User: The target is subunit A of glutamine-hydrolyzing GMP synthase from Methanospirillum hungatei JF-1: MLPLYVVNNYGQFNHLILRALRDLDIDAKLIPNTTPVSEVREGCQGIILGGGPDISRAGLSHEYVRLGKPVLGICLGLHVIAQEFGGTVQSGQKGGYGAVEVTITDHDGILQGYPQTMQVWASHADEVVTLPGDFDRLATSSICGNEAIAHKHLPIFGIQWHPEVSHTFEGHRVFENFFSICTGQNKG

The starting design is a 64-residue minibinder: LLELLYEKFRKRIDKAETPEEAQEIILEAYDVMEEAVKNSPNKPEDMERIYQATHELHQAFFGR

Computed backbone of the complex, before any changes:
């Protein structure tokens, strides 16, 4: 079984993503966002785009999204996905910092098993303001309209919150659900 | 204690020259602070303080 690749976009919590996967016994590797596209194409069964300070520092993440593999974008990773598929990202008037209650409007795929509302940890200045046309919204909050999105046909998902931090309600479920999609055990 | 740890790591962040150096310092700060509060009766509140402290370290380098 090929590992998951976690793309380091210089976020505050990127090593916690790797720790969360290892705690679930999921084989994973943290890679630089400058890793050649051919190595990513050949070396993994799924891609997690980590958070980061600025989309200009996301390296080759835009290209990784197009490799035909399952993709989960977290925070900045969501923004990369949205931009790549024609959505828009802008600074929010307030941003999201701290505990936030999200409402899940579509439990299919990465959000299976969660309650309708839950507390998550937010740490972002920017948000997706225009959803790409081939994407559905999976979750929303009072501070951010597009808290989670999924491509209608491809296994490409994004969330604005941080499932890797302990203050997010049962954050491990996102990683379990994504891994099941990567291995073909959970079609979402 | 978390304030004293923050100040020590902040001095290291102020001297960091590359994004990779800064990220390593922030990860170490998180782990040291988490260990320092592992037996705290107020651990949920202390973890929120750790998230904020490491956010401030992150902004000190990446928010320039």
């Amino acid at each position: 079984m090929l590992p998951l690749y976690v793309v380091n976009n210089y976020g505050q919590f990127n090593h916690l993503i790797l720790r969360a996967l290892r705690d679930l016994d999921i084989d994973a590797k943290l890679i630089p966002n400058t890793t050649p596209v051919s190595e990513v194409r050949e070396g993994c069964q799924g891609i997690i785009l980590g958070g980061g300070p600025d989309i200009s520092r996301a390296g080759l993440s835009h290209e990784y999204v197009r490799l035909g593999k399952p993709v989960l974008g977290i925070c900045l990773g969501l923004h990369v996905i949205a931009q790549e598929f024609g959505g828009t990202v802008q600074s929010g008037q307030k941003g999201g910092y701290g505990a936030v209650e999200v409402t899940i409007t579509d439990h299919d795929g990465i959000l299976q098993g969660y309650p309708q509302t839950m507390q998550v940890w937010a740490s972002h200045a920017d948000e997706v303001v225009t959803l790409p046309g081939d994407f559905d919204r999976l979750a929303t909050s009072s501070i951010c309209g597009n808290e989670a999105i999924a491509h209608k046909h491809l296994p490409i998902f994004g969330i604005q919150w941080h499932p890797e931090v302990s203050h997010t309600f049962e954050g491990h479920r996102v990683f379990e659900n994504f891994f099941s999609i990567c291995t073909g055990q959970n079609k979402g | 204690l978390l304030e004293l740890l923050y100040e020590k790591f902040r001095k290291r962040i102020d001297k960091a020259e590359t994004p990779e150096e800064a990220q390593e310092i922030i990860l170490e700060a998180y782990d040291v602070m988490e260990e320092a509060v592992k037996n705290s009766p107020n651990k949920p509140e202390d973890m929120e303080r750790i998230y904020q402290a490491t956010h401030e370290l992150h902004q000190a380098f990446f928010g320039r």

Where does it sit?

Advisor: Its second and third helices cover the target's Tyr10 to Phe13 loop, the adjoining helix bearing His15, Leu16 and Arg19, and nearby Pro53, Trp121 and His167. All structures and binding effects here come from computed models of the complex, not from measurements.

User: The binder's Leu27 rests on target His15, and its Tyr30 on target Leu16. Would L27S with Y30W be expected to raise or lower binding?

Advisor: Raise it, most likely, making this mutant the running best. Ser27 hydrogen-bonds to target His15, while Trp30 spreads across target Phe13, His15 and Leu16. The polar bond, the broader ring or both could be responsible.

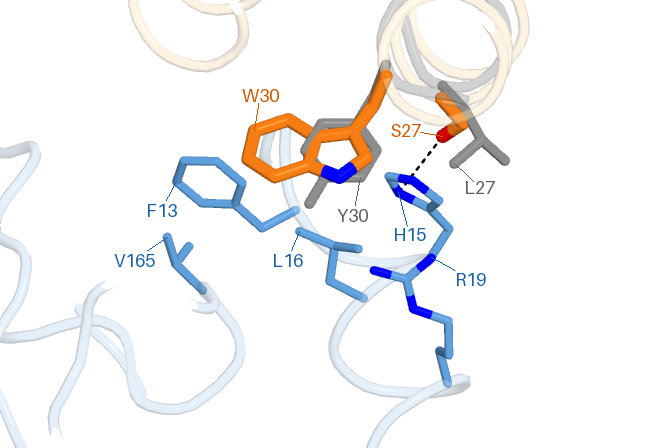
L27S and Y30W near target Phe13, His15 and Leu16, with old side chains gray, new ones orange and target residues blue. In every panel, a dashed line is a polar contact in that particular model; the text counts only contacts that most of the models share.

User: Binder Ile25 and Gln52 have no lasting contact with the target. Is I25V with Q52F predicted to hurt binding?

Advisor: No, it should help, actually, and both mutations carry forward. Val25 makes no steady contact and Phe52 only grazes target Tyr97, so the contacts don't explain the gain.

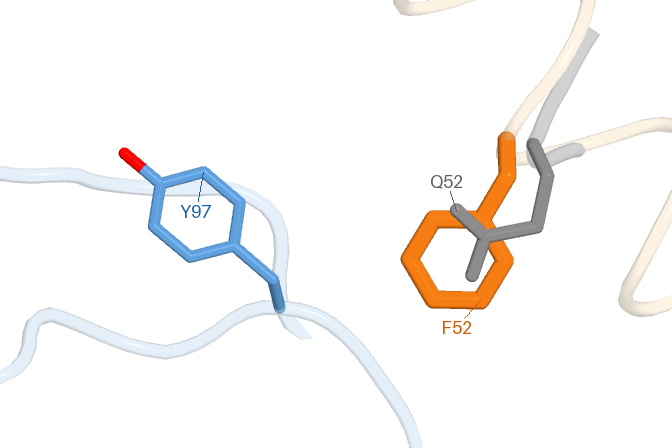
Q52F beside target Tyr97.

User: Tyr6, in the binder's first helix, lies off the interface. Gain, loss or no change from Y6M?

Advisor: No real change is predicted, so Tyr6 stays. Methionine doesn't engage the target either.

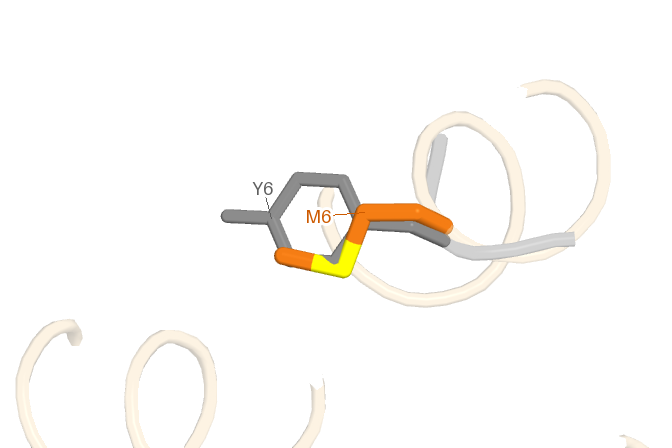
Y6M, with no target residue near enough to draw.

User: Binder Trp30 now touches target Phe13, His15, Leu16 and His167. Binder His58 hydrogen-bonds to the target's Tyr10 backbone and lies against Gln12 and Pro53. Which direction does binding move with W30Y plus H58F?

Advisor: Downward, in the prediction. Tyr30 keeps only target His15 and Leu16. Phe58 meets target Gly11, Gln12 and Pro53 but has no polar group for the backbone bond. Either loss could matter.

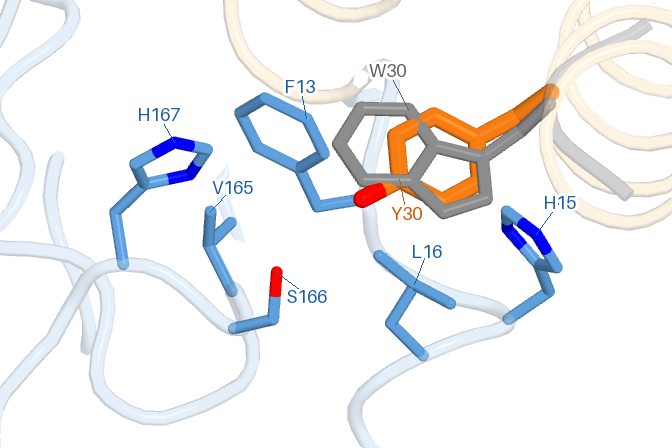
W30Y among target Phe13, His15, Leu16 and His167.

User: Binder Tyr51 nestles against the target's Phe13, Trp121 and Ser123, hydrogen-bonding to the serine. Weaker or stronger with Y51H?

Advisor: Much weaker, as modelled. His51 still touches target Phe13 and hydrogen-bonds to Trp121 and Ser123, but binder Ser27 and Asp31 lose their bonds to target His15. The cost may lie in how the wider interface settles.

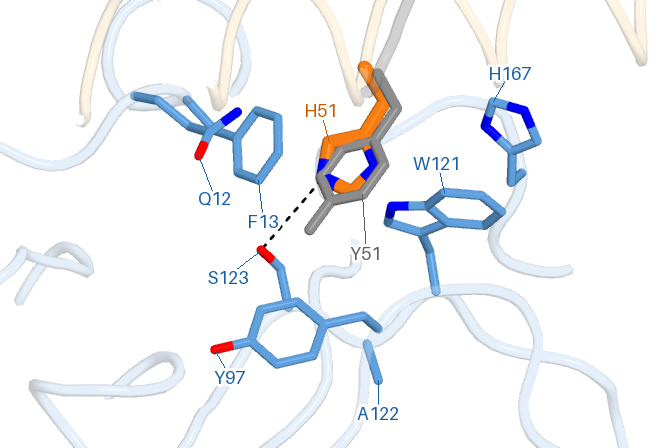
Y51H with target Phe13, Trp121 and Ser123.

User: Take those same aromatics, binder Trp30 and Tyr51, which share target Phe13. Is W30Y with Y51S predicted to raise or lower binding?

Advisor: Neither; it would likely stay about level, and the running best stands. Tyr30 touches target Phe13, His15 and Leu16. Ser51 touches target Phe13 and Trp121, and its backbone bonds to target Gln12. New contacts, including binder Glu20 with target Tyr10, may offset those lost.

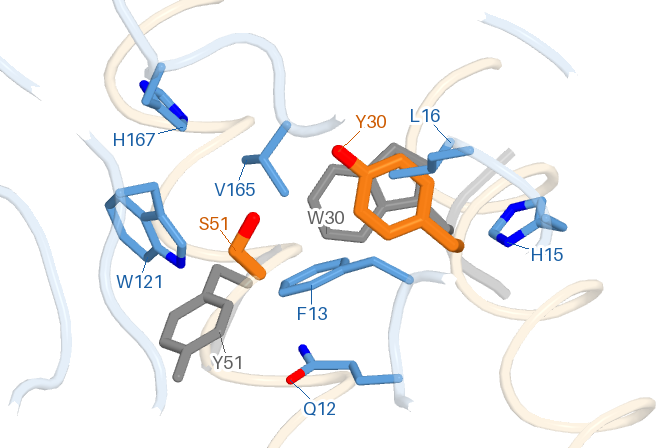
W30Y and Y51S with target Gln12, Phe13, Leu16 and Trp121.

User: Binder His58 bonds to the target's Tyr10 backbone and touches Gln12 and Pro53. Would H58Y hurt how the binder sticks?

Advisor: No, it's predicted to help, and Tyr58 joins the running best. It keeps the backbone bond and lies against target Gly11 and Gln12, while binder Thr54 gains a bond to Gln12. Tyrosine plausibly suits this loop by combining a larger ring with a hydrogen-bond donor.

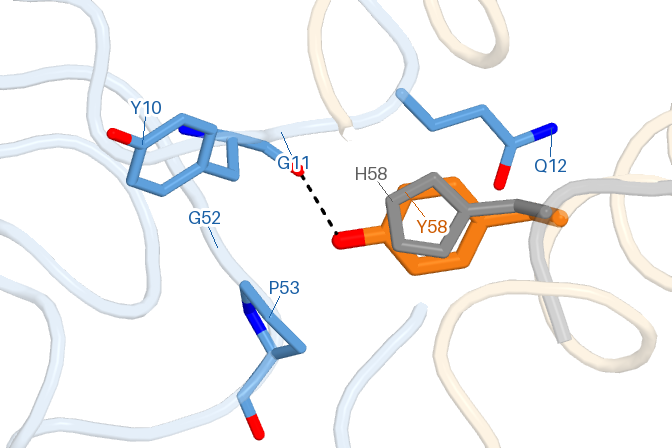
H58Y beside target Tyr10, Gly11, Gln12 and Pro53.

User: Binder Met47 leans on target His167 and bonds to it through the backbone, while binder Thr54 bonds to target Gln12. Gain, loss or no change from M47N with T54A?

Advisor: A large predicted loss. Asn47 only brushes target Ser166 and His167, and Ala54, lacking a hydroxyl, hardly reaches target Gln12. Both sites loosen, so their effects can't be separated.

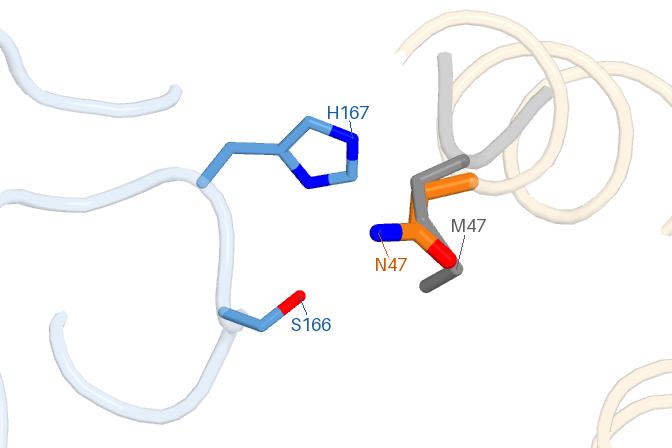
M47N near target Ser166 and His167.

User: Binder Trp30 covers the patch around target Leu16, and binder Glu34 forms a salt bridge with target Arg19. Which way does binding move with W30Q and E34D?

Advisor: Sharply downward, by the predictions. Neither new residue holds a steady contact. Glutamine lacks the broad aromatic face, and aspartate, though still negative, is probably too short for the bridge.

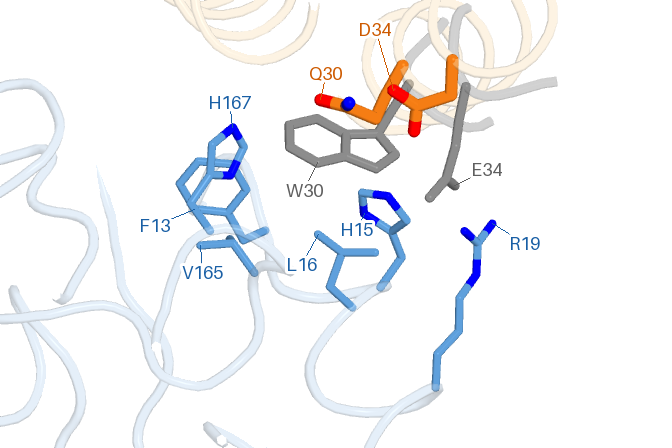
W30Q and E34D with target Phe13, His15, Leu16 and Arg19.

User: Binder Glu48 and Tyr51 both rest against target Trp121. Weaker or stronger with E48K plus Y51H?

Advisor: Much weaker is the expectation. Lys48 scarcely meets Trp121, and His51 touches target Tyr97, Trp121 and Ser123 but leaves Phe13. Binder Glu34 also loses its salt bridge. Y51H fares badly alone, so the charge reversal isn't necessarily at fault.

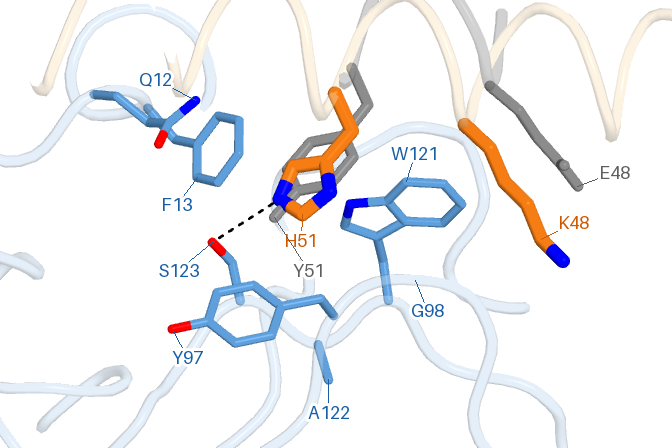
E48K and Y51H near target Tyr97, Trp121 and Ser123.

User: Relative to the running best, where Tyr51 contacts target Phe13, Trp121 and Ser123, would Y51S alone be expected to raise or lower binding?

Advisor: Lower it greatly, most likely. Ser51 retains only Trp121, and target His167 loses contacts with binder Trp30 and Met47. The same serine is tolerated alongside binder Tyr30 and His58, so its cost seems to depend on the surrounding residues.

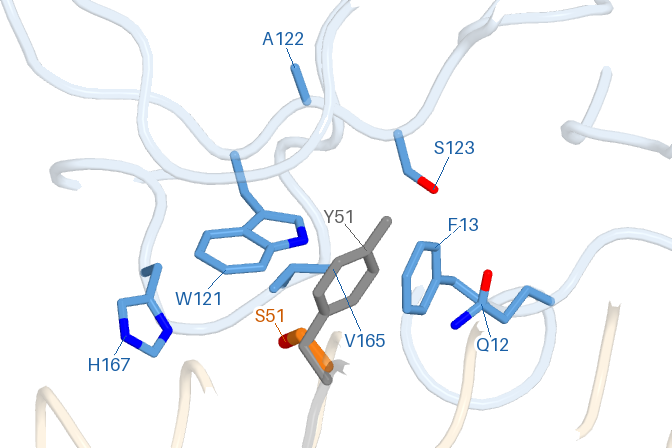
Y51S with target Phe13, Trp121, Ser123 and His167.

User: Binder Gln23 touches target Tyr10 and hydrogen-bonds to the target's Asn8 and Gly11 backbone; binder Tyr51 bonds to target Ser123. Would Q23M with Y51H hurt?

Advisor: Yes, it's predicted to hurt badly. Met23 touches Asn8 and Tyr10 but lacks the amide that makes those bonds, and His51 shifts to target Val165 and His167. With Y51H present, methionine's share is uncertain.

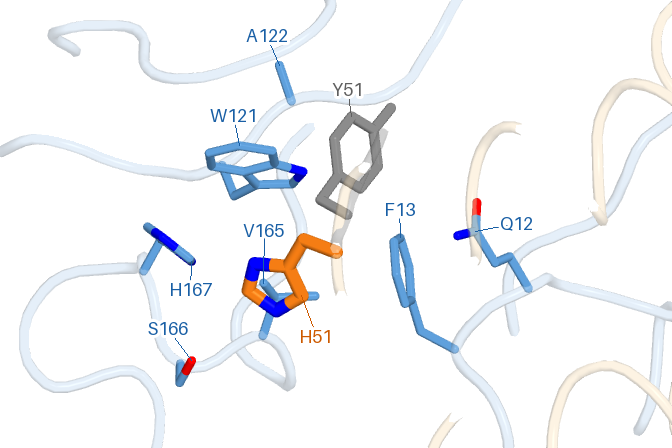
Y51H among target Phe13, Trp121, Val165 and His167.

User: Binder Trp30 spans target Phe13, His15, Leu16 and His167, and binder Tyr58 lines the target's Tyr10 to Gln12 stretch. Gain, loss or no change from W30Y with Y58H?

Advisor: A computed loss. Tyr30 gives up Phe13 and His167, while His58 keeps the backbone bond but trades target Gly11 for Pro53. Both undo earlier mutations, consistent with the larger rings fitting better here.

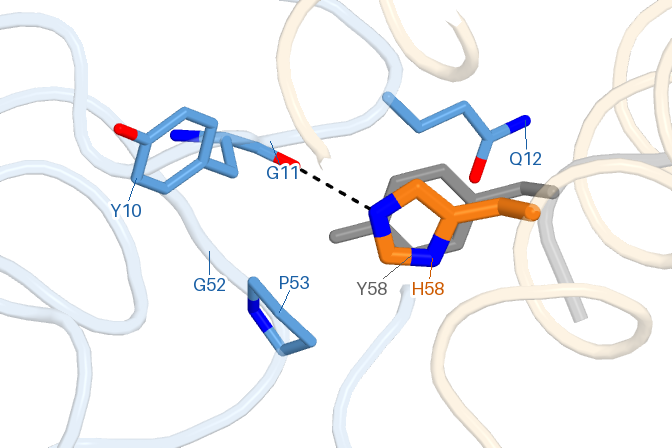
Y58H beside target Tyr10, Gly11, Gln12 and Pro53.

User: Binder Asp31 bonds to target His15 and pairs with target Arg19, while binder Phe62 lies on target Tyr10 and Pro53. Where does binding go with D31S plus F62T?

Advisor: Steeply downward, as modelled. Ser31 has no stable partner on the target, and Thr62 keeps only Pro53. The missing charge, the missing ring or both may account for it.

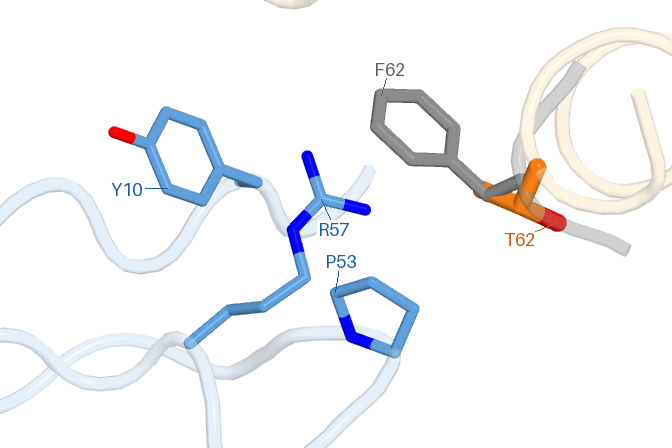
F62T near target Tyr10, Pro53 and Arg57.

User: Binder Met47 holds target His167, and binder Tyr51 bonds to target Ser123. Weaker or stronger with M47S and Y51W?

Advisor: Far weaker, in the prediction. Ser47 touches His167 without the backbone bond. Trp51 contacts target Phe13, Tyr97, Trp121 and Ser123 but loses the hydrogen bond. Extra bulk apparently doesn't make up for what this pair removes.

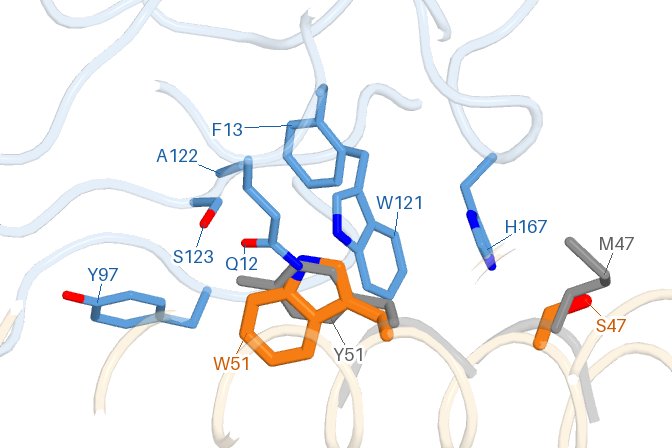
M47S and Y51W with target Phe13, Trp121, Ser123 and His167.

User: Binder Gln23 bonds to target Asn8 and Gly11, and shares target Tyr10 with binder Phe62. Would Q23H with F62Q be expected to raise or lower binding?

Advisor: Lower it considerably, most likely. The binder can't be placed reliably, so there are no new contacts to interpret. Disturbing both residues around target Tyr10 is only a possible cause.

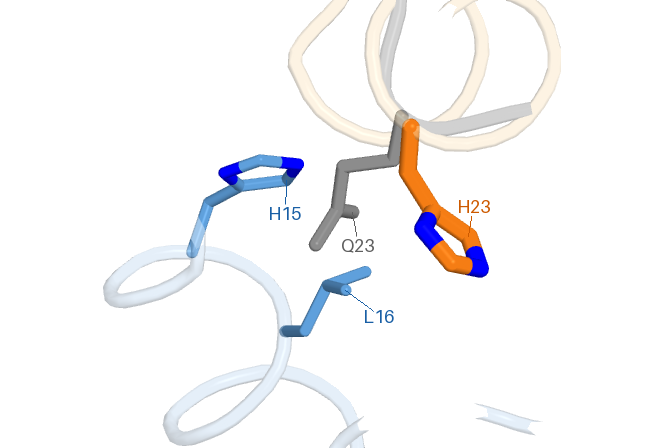
Q23H near target His15 and Leu16, with the old binder overlaid on the new pose.

User: Which design comes out best overall?

Advisor: The one carrying I25V, L27S, Y30W, Q52F and H58Y: LLELLYEKFRKRIDKAETPEEAQEVISEAWDVMEEAVKNSPNKPEDMERIYFATHELYQAFFGR

Its predicted binding is far better than the starting design's, and its interface is modelled with confidence.

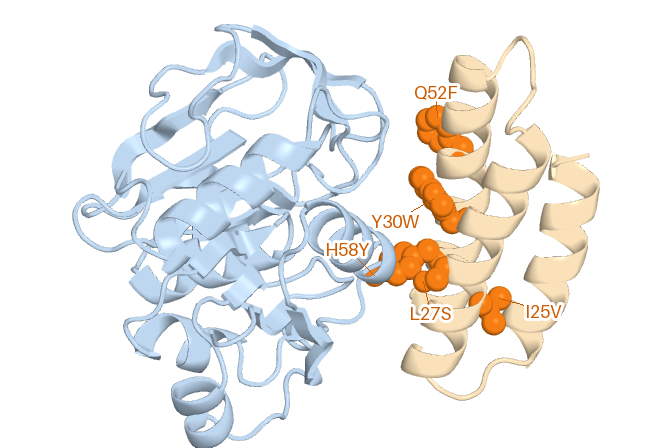
The final complex, with the target pale blue, the binder pale orange and side chains that differ from the start as orange spheres.

User: What does this target want from a binder?

Advisor: On the binder's second helix, the predictions favor tryptophan at 30 over target Phe13, His15 and Leu16, a small polar serine at 27 for target His15, and acidic Asp31 and Glu34 for target Arg19. Gln23 supplies an amide for target Asn8 and Gly11.

On the third helix, they favor rings that also hydrogen-bond: Tyr51 for target Trp121 and Ser123, and Tyr58 for the target's Tyr10 backbone. Single mutations support these two, whereas the other preferences rest on paired changes. That includes Met47 against target His167, Thr54's hydroxyl at target Gln12, and Phe62 on target Tyr10 and Pro53.

The predictions generally disfavor shrinking the interface aromatics, shortening or neutralizing the acids facing target Arg19, and removing hydrogen-bonding groups along the target's Tyr10 loop. At binder position 51, serine is tolerated in only one setting, and every mutant with histidine fares much worse.